The target is the UPF0102 protein Ajs_0414 from Pseudomonadota: MGFLGKKVNGSAPARTTRAAGQAGEDRALAHLTAAGLALVERNYRTPGRGGGEIDLILRERDGTLVFVEVRSRGASAYGGAGGSIGVAKQRRIVFAAQHYLLRWPAPPPCRFDAVLIEGDRLQWLRGAFDAA

The starting binder is a nanobody (VHH): QVQLVESGGGLVQAGGSLRLSCAASGFPTVVLAGAWFRRAPGKEREFVAAILLVLGDTYYTDSVKGRFTISRDHAKNTVSLQMNSLRPEDTAVYYCARRRGRRGVEEPEKYDYWGQGTRVTVSA

Predicted complex (target, then binder):
């Protein structure tokens, strides 16, 4: 049980959670663009219920699409941000990427990266998991 | 390492049924279509069936329509082929395949990843 579910009726916890997540995504985006990637889209969600979502979609100079999951924690807790992305989450991200790629009859090559944020440290993991 | 592993082949009498399954893992990029092809002795590889993995559209060669059904299971990353009312001319090695693109699903040269094949023999 995550602490995010503690006070579901209060608007302040939802705003605080959203603001913290946005700050982590902004840091990740700044890092990736400084490294030469170009932003394509943020916060892509598949249509309908029960779908997936992708935090950041960027493109390398060679045209490769990079689907990025951003994970952050304010302080180093148990596991920190360094833990691997669970299989269920990976499948949801891959599902969302499959939906995104429908806009091409022959999609570009792609990969799945992660950005791990723990306190003021940021780690970019290229190829964090496979598409299947 | 990309792995496509076919199962479910074997010997069956005409009129019988088999279910082929293809489990996949290790793709370096996203795939959008899966298919089955077959090769009978002395013949070229031919298209059997394809499925678009997201939208679920299916395609069949004429000789199997109404008898074969292709399906997918996203959670298990499998593509399966239910083969009913089998005939001796269905005897072949069956290959599963996956690809990035969605157009020309019947064209074997457009498939990026291939299984080893599973033998289906239909006796009279």
């Amino acid at each position: 049980m995550g602490f995010l579910g503690k006070k579901v009726n209060g608007s302040a916890p939802a705003r605080t959670t959203r603001a913290a997540g946005q700050a982590g995504e902004d840091r990740a985006l700044a890092h990736l663009t400084a490294a030469g990637l170009a932003l394509v889209e943020r916060n892509y969600r598949t249509p309908g219920r029960g779908g997936g979502e992708i935090d950041l979609i960027l493109r390398e100079r060679d045209g490769t699409l990079v689907f990025v999951e951003v994970r952050s924690r304010g302080a180093s807790a148990y596991g920190g941000a360094g833990g691997s992305i669970g299989v269920a989450k990976q499948r949801r991200i891959v599902f969302a990427a499959q939906h995104y790629l429908l806009r091409w009859p022959a999609p570009p090559p792609c990969r799945f990266d992660a950005v791990l944020i723990e306190g003021d440290r940021l780690q970019w993991l290229r190829g964090a998991f496979d598409a299947a | 390492q990309v792995q496509l592993v076919e199962s479910g082949g074997g010997l069956v009498q005409a009129g019988g049924s088999l279910r082929l399954s293809c489990a996949a893992s290790g793709f370096p990029t996203v795939v959008l279509a899966g298919a089955w092809f077959r090769r009978a002795p002395g013949k070229e590889r031919e298209f059997v069936a394809a499925i678009l993995l997201v939208l679920g559209d299916t395609y069949y060669t004429d000789s199997v329509k109404g008898r074969f059904t292709i399906s997918r299971d996203h959670a298990k990353n499998t593509v399966s082929l239910q083969m009913n009312s089998l005939r001796p001319e269905d005897t072949a090695v069956y290959y599963c395949a996956r690809r990035r693109g969605r157009r020309g699903v019947e064209e074997p040269e457009k498939y990026d990843y291939w299984g080893q094949g599973t033998r289906v023999t239909v006796s009279a």

The site comprises a target helix bearing Ala97, Gln98, His99, Leu101 and Leu102, a proline-rich loop from Trp104 to Pro109, a strand containing Cys110 and Phe112, and the C-terminal residues Asp130 to Ala132. Numbering is sequential along each chain and follows no antibody scheme. All structures and effects on binding described here are computed, not measured. Each step is compared with the baseline, the best design up to that point.

Step 1 combines F27I and V30H in CDR1 and is predicted to impair binding severely. In the baseline, binder Phe27 makes a main-chain hydrogen bond with target Ala131 and rests against Ala132, while binder Val30 sits among target Gln98, Leu101, Cys110 and Phe112. The variant cannot be placed reliably, so its contacts are unknown. A polar imidazole may suit the mostly nonpolar surroundings of Val30 poorly, although the edits cannot be separated.

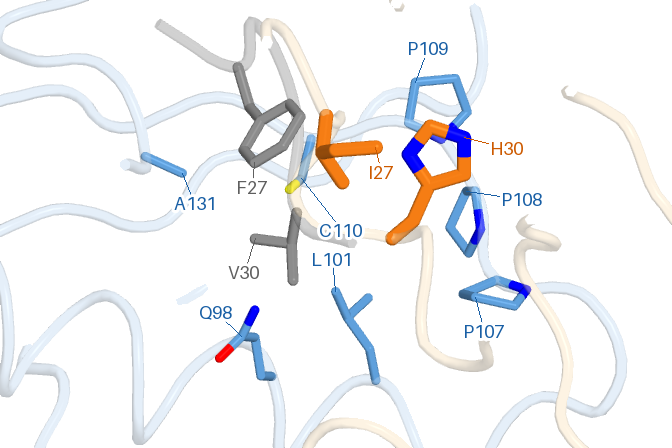
V30H and F27I near target Gln98, Leu101, Cys110 and Ala131, with old side chains in gray, new ones in orange and target residues in blue. Throughout, dashed lines are the polar contacts of just the one model drawn; some don't hold up in repeat predictions, and the text doesn't count them.

Step 2, G26S with L32V in CDR1, also ranks far lower. Binder Gly26 only grazes target Asp130 and Ala132, whereas binder Leu32 lies against target Gln98, Leu101 and Pro107, bridging helix and loop. No dependable pose emerges. Valine may be too short for that bridge, or serine may restrict a backbone conformation open to glycine.

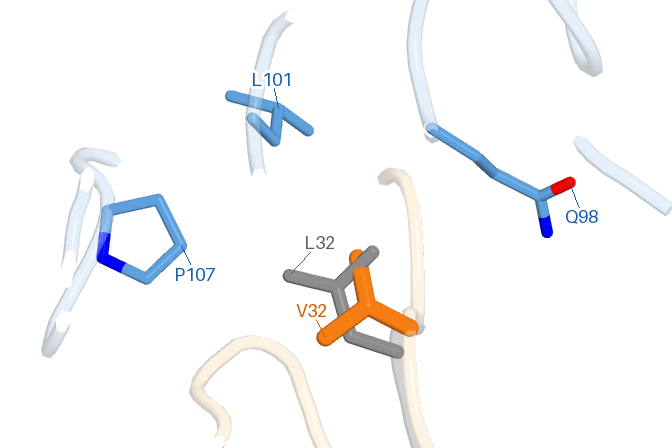
L32V beside target Gln98, Leu101 and Pro107.

Step 3 pairs L32Y with R102S in CDR3, for a large predicted loss. Binder Arg102 lies along target Leu102, hydrogen-bonds to its backbone, and forms a main-chain hydrogen bond with target Pro105. Serine lacks arginine's reach, and tyrosine may crowd the space that binder Leu32 fills. With the variant's position uncertain, both explanations are inferences.

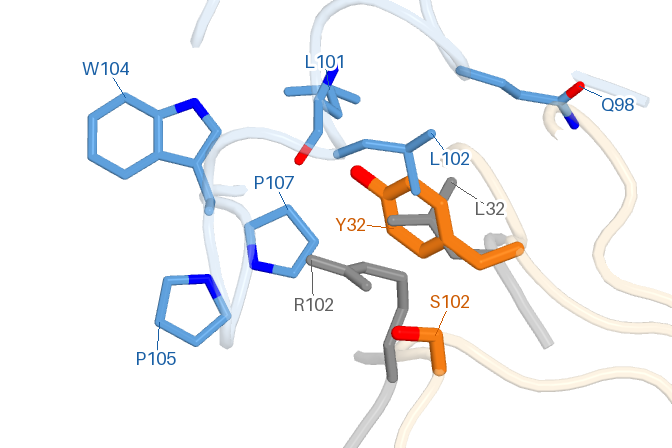
L32Y and R102S with target Gln98, Leu101, Leu102, Pro105 and Pro107.

In step 4, L32W and R102L are strongly disfavored by the calculation. Both new side chains are hydrophobic, yet no well-defined complex results. Leucine cannot replace the side-chain hydrogen bond from binder Arg102 to target Leu102, and an indole may be too bulky between target Leu101 and Pro107.

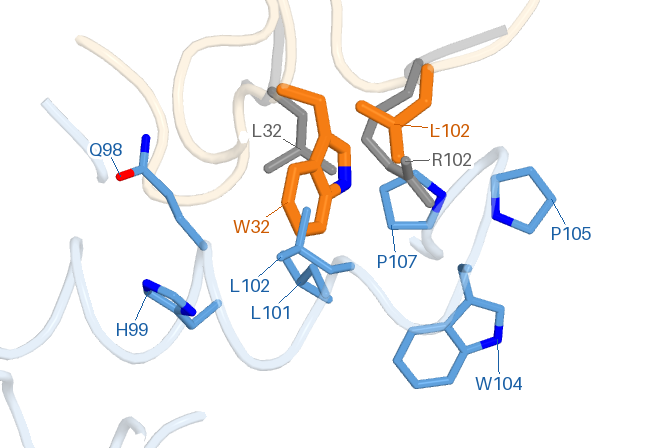
L32W and R102L laid onto the baseline pose, near target Gln98, Leu101, Leu102 and Pro107.

Step 5 makes R102I and R103Y in CDR3, and the variant is expected to be a much weaker binder. In the baseline, binder Arg103 leans on target Pro105, next to the contacts of Arg102. The variant has no trustworthy placement. Losing these long, flexible, positively charged side chains may loosen the hold of CDR3 where the target helix turns into the loop.

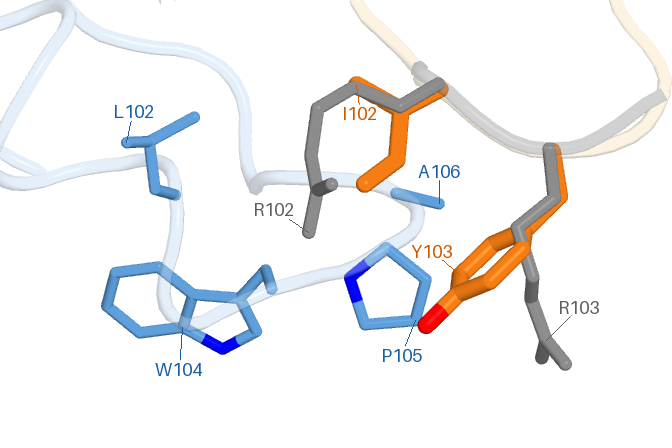
R102I and R103Y laid onto the baseline pose, with target Leu102, Trp104, Pro105 and Ala106.

Step 6, V30D with L32I, ranks far below the baseline. Both binder positions originally touch target Gln98 and Leu101, and their new contacts cannot be assigned. Burying a carboxylate near target Leu101 and Phe112 would probably carry a high desolvation cost. Isoleucine branches closer to the backbone than leucine and may also fit less well.

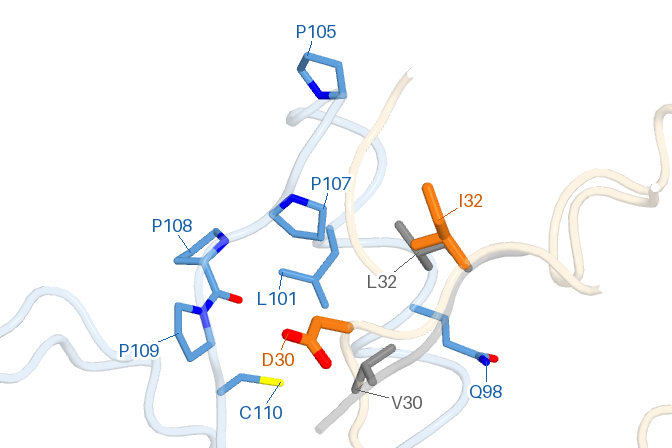
V30D and L32I laid onto the baseline pose, among target Gln98, Leu101, Pro107 and Cys110.

Step 7 introduces F27H and R102Y and is predicted to impair binding greatly. The first edit puts a more polar ring where binder Phe27 meets target Ala132, and the second removes the guanidinium that reaches the backbone of target Leu102. Either could be responsible, and the variant's pose is too uncertain to distinguish them.

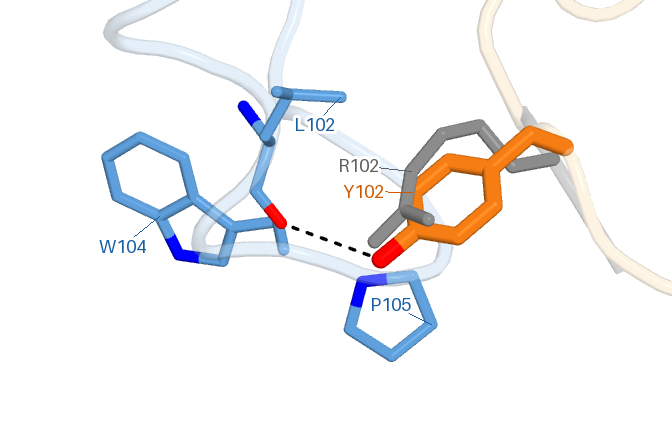
R102Y beside target Leu102, Trp104 and Pro105.

Step 8 is the single CDR3 edit R100Y, which gives a large predicted loss. Binder Arg100 rests on target Pro107 in the baseline, and with tyrosine the binder has no settled position. Aromatic rings often stack well on proline, so the result suggests that arginine's flexibility, charge or hydrogen-bonding geometry matters more here.

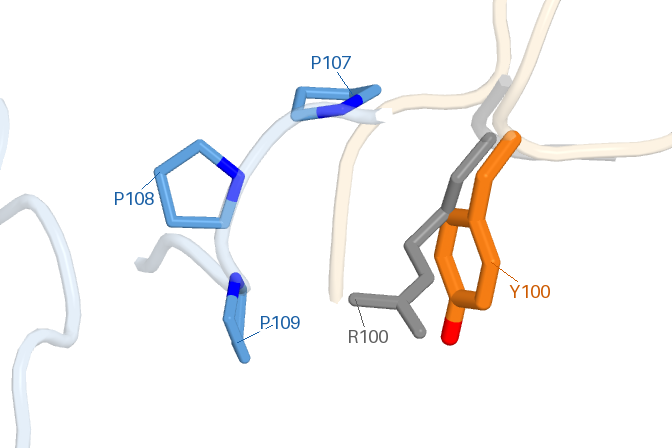
R100Y next to target Pro107, Pro108 and Pro109.

In step 9, the CDR1 edits T29A and V31F rank lower. Binder Thr29 hydrogen-bonds to the backbone of target Cys110 through a hydroxyl that alanine lacks. Binder Val31 bonds to target Gln98 through its main chain, which phenylalanine could in principle also do. The missing hydroxyl is thus a plausible cause, though there is no reliable pose to confirm it.

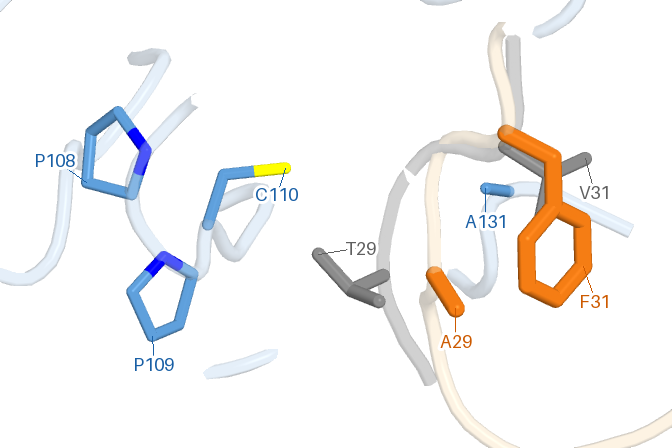
T29A and V31F with target Pro108, Pro109, Cys110 and Ala131.

Step 10, G101F in CDR3, leaves predicted binding about unchanged. Binder Gly101 only brushes the target loop, whereas Phe101 packs against target Ala106 and Pro107. Meanwhile, binder Arg102 loses its packing on target Leu102 and its main-chain bond with Pro105, and binder Arg103 no longer rests on that proline. The changes appear to cancel, and the starting design remains the baseline.

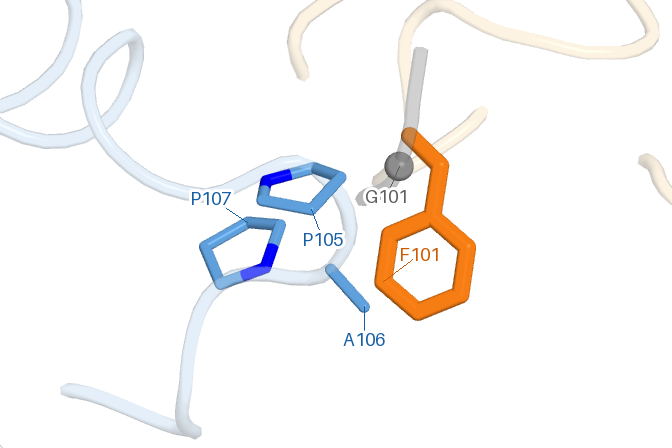
G101F alongside target Pro105, Ala106 and Pro107.

Step 11 combines G26Q and R100E, and the calculation strongly disfavors the pair. No credible pose is obtained. Glutamate reverses the charge of the binder residue beside target Pro107 and cannot donate hydrogen bonds to the loop's carbonyls. Glutamine adds bulk near the target's C-terminus, which may contribute as well.

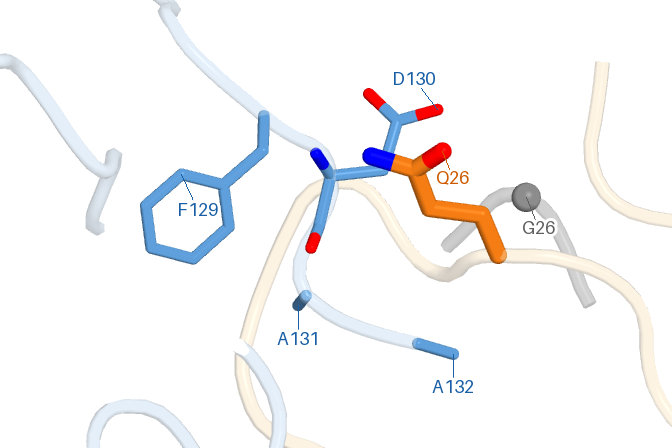
G26Q laid onto the baseline pose, near target Phe129 through Ala132.

With T29V in CDR1 and V54N in CDR2, step 12 is expected to yield a far weaker binder. Valine keeps the shape of binder Thr29 but not the hydroxyl that bonds to target Cys110. Asparagine places a polar amide where binder Val54 lies on target Gln98, His99 and Leu102. The variant's contacts are unresolved, and either change could account for the loss.

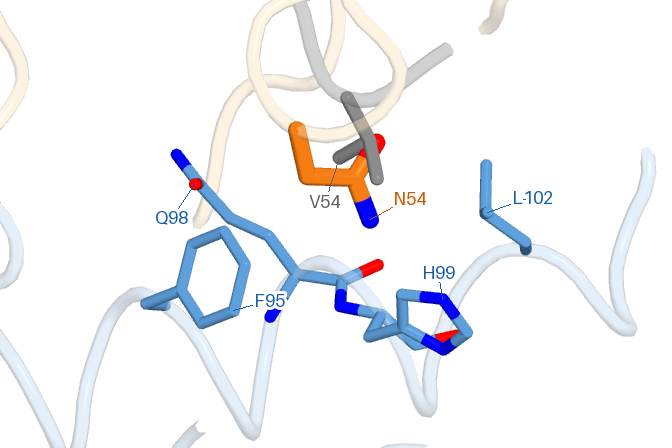
V54N facing target Phe95, Gln98, His99 and Leu102.

Step 13 makes G26R alone and is predicted to impair binding. Although the acidic target Asp130 is nearby, the arginine variant cannot be positioned with confidence. The faint contacts of binder Gly26 do not explain this. A need for glycine's small size or backbone freedom would be consistent with the serine and glutamine variants too.

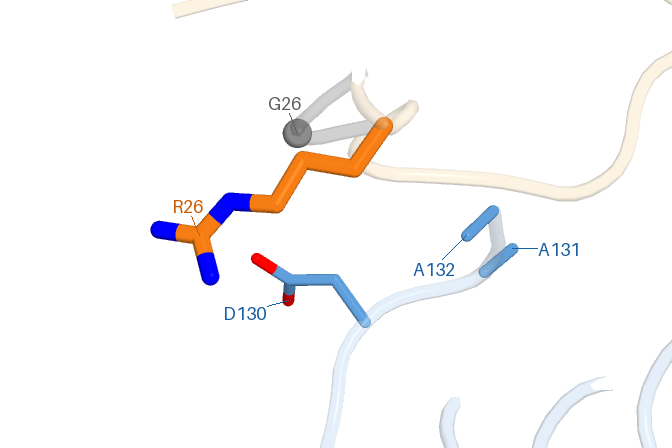
G26R near target Asp130, Ala131 and Ala132.

Step 14 combines V31T and R103T and is predicted to improve binding. Binder Thr31 keeps the main-chain bond to target Gln98, while binder Thr103 only skims target Pro105, on which arginine packed. Elsewhere, binder Gly26 gains a backbone hydrogen bond with target Ala132, and binder Arg102 stops packing on target Leu102. Closer pairing with the C-terminus may underlie the gain, but neither edit can be credited alone. Both enter the baseline.

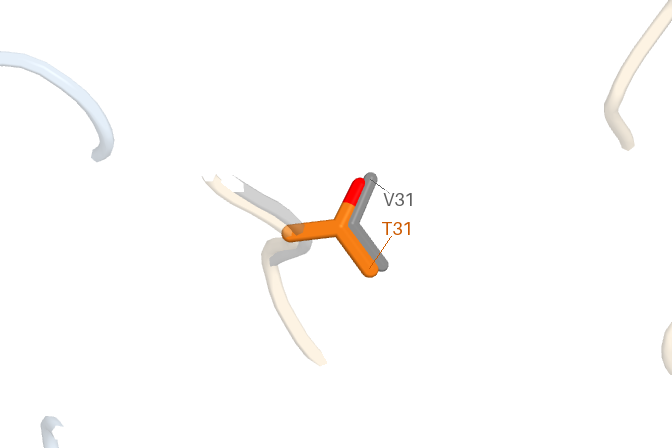
V31T, with no target residue close enough to be drawn.

Step 15, T31F with E106R in CDR3, ranks higher, and both edits are carried forward. Binder Phe31 has only marginal contact with target Gln98 in place of the earlier hydrogen bond, and binder position 106 has no persistent target contact as either glutamate or arginine. Binder Phe27 gains a main-chain bond with target Ala132, while binder Leu32 and framework His74 lose their packing on target Gln98 and Phe95, respectively. The edited residues' own contacts do not explain the gain. The tolerance of Phe31 here hints that T29A was the costly edit in step 9.

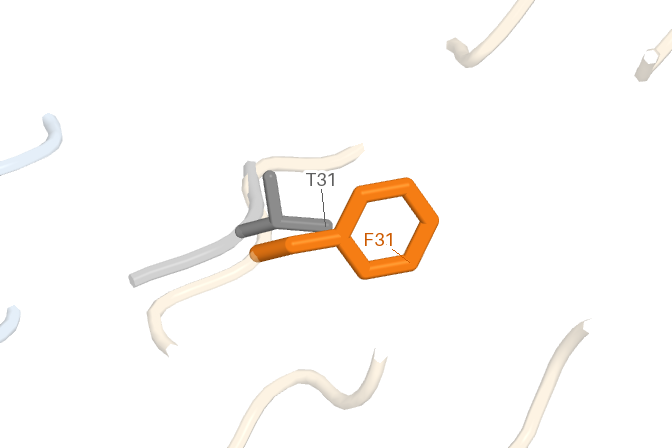
T31F, with no target residue within drawing range.

Step 16, V30I, is favored by the calculation and becomes the baseline. Binder Ile30 retains valine's contacts with target Gln98, Leu101, Cys110 and Phe112, and also reaches Ala97. The extra carbon probably fills the nonpolar recess between helix and strand more completely. That reading also fits the predicted losses of the variants carrying histidine or aspartate here.

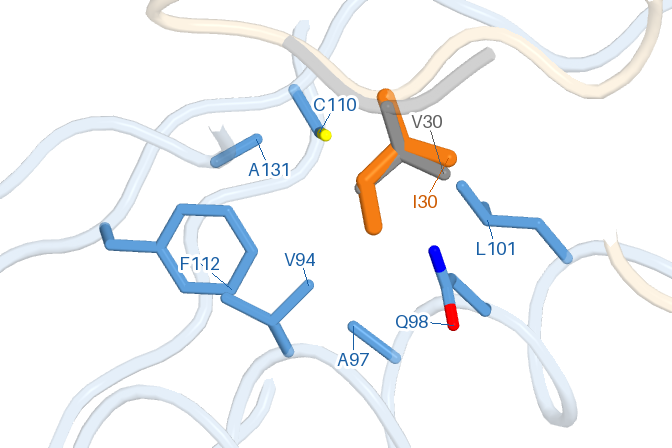
V30I among target Ala97, Gln98, Leu101, Cys110 and Phe112.

Step 17 pairs T29Y with R102S and produces a large predicted loss, so neither edit is kept. In this baseline, binder Thr29 both touches target Cys110 and bonds to its backbone. Binder Arg102 bonds to the backbones of target Leu102 and Trp104, and meets Pro105 through packing and a main-chain bond. The variant has no reliable pose. Tyrosine is probably too long to place its hydroxyl as threonine does, and serine too short to stand in for arginine.

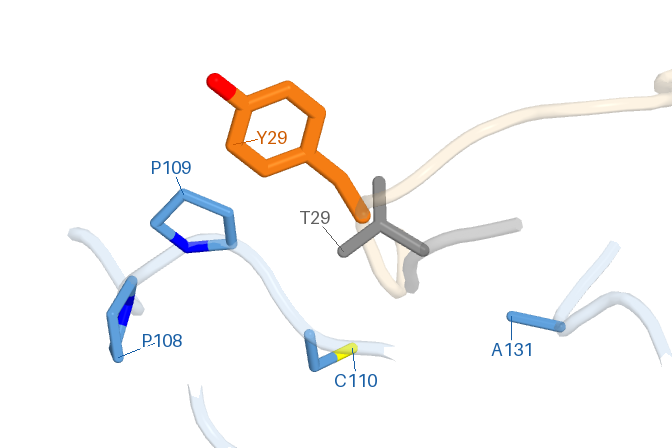
T29Y near target Pro108, Pro109, Cys110 and Ala131.

Step 18 makes F27M and F31T in CDR1 and L55V in CDR2, for a predicted gain, and all three are retained. Binder Met27 preserves the main-chain bonds with target Ala131 and Ala132 and the packing on Ala132. Binder position 31 has no lasting target contact before or after, and binder Val55 only grazes target Leu102, against which Leu55 packed. These contacts offer no clear reason for the improvement, and the share of each edit is unknown.

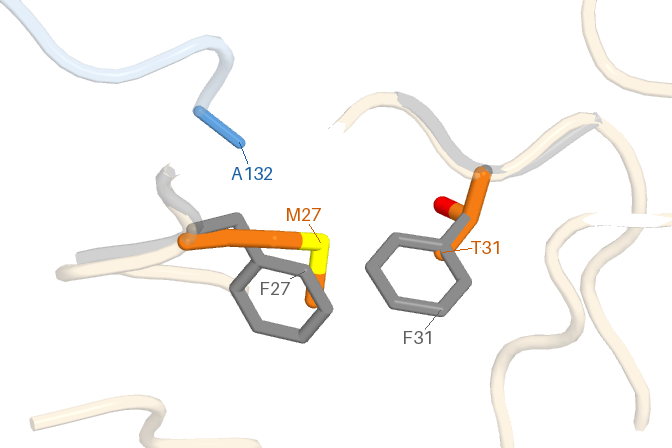
F27M and F31T, shown with target Ala132.

The design from step 18 is the best overall. It carries F27M, V30I, V31T, L55V, R103T and E106R, ranks far higher than the starting nanobody, and has a confidently predicted interface.

Its sequence is: QVQLVESGGGLVQAGGSLRLSCAASGMPTITLAGAWFRRAPGKEREFVAAILLVVGDTYYTDSVKGRFTISRDHAKNTVSLQMNSLRPEDTAVYYCARRRGRTGVREPEKYDYWGQGTRVTVSA

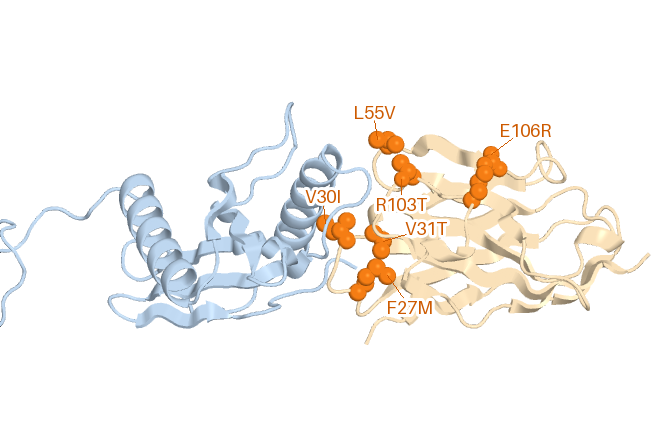
The whole final complex, with the target in pale blue, the binder in pale orange and side chains that differ from the start as orange spheres.

For this target, the predictions favor a binder that combines aliphatic packing on the helix with hydrogen bonds to exposed target backbone. Binder position 30 prefers a branched hydrophobic residue, and isoleucine in place of valine is the only gain traced to a single edit. Binder Leu32 spans target Leu101 and Pro107, and binder Val54 covers target Gln98, His99 and Leu102. Binder Gly26 and Met27 pair through their main chain with the target's C-terminus, where framework Asn77 also rests, and binder Thr29 supplies a short hydroxyl-bearing side chain to target Cys110. In CDR3, long hydrogen-bond donors are favored: Arg100 bonds to the backbone of target Pro107 and lies against Pro109, while Arg102 reaches the backbones of target Leu102 and Trp104.

Binder positions 31, 55, 103 and 106 accept change, and position 27 accommodates phenylalanine or methionine. The predictions disfavor replacing binder Gly26 or Arg100, each supported by a single-edit step. On the less direct evidence of combined edits, they also disfavor polar or charged residues at binder position 30, a polar one at 54, a different size or branching at 32, and the loss of Thr29 or Arg102.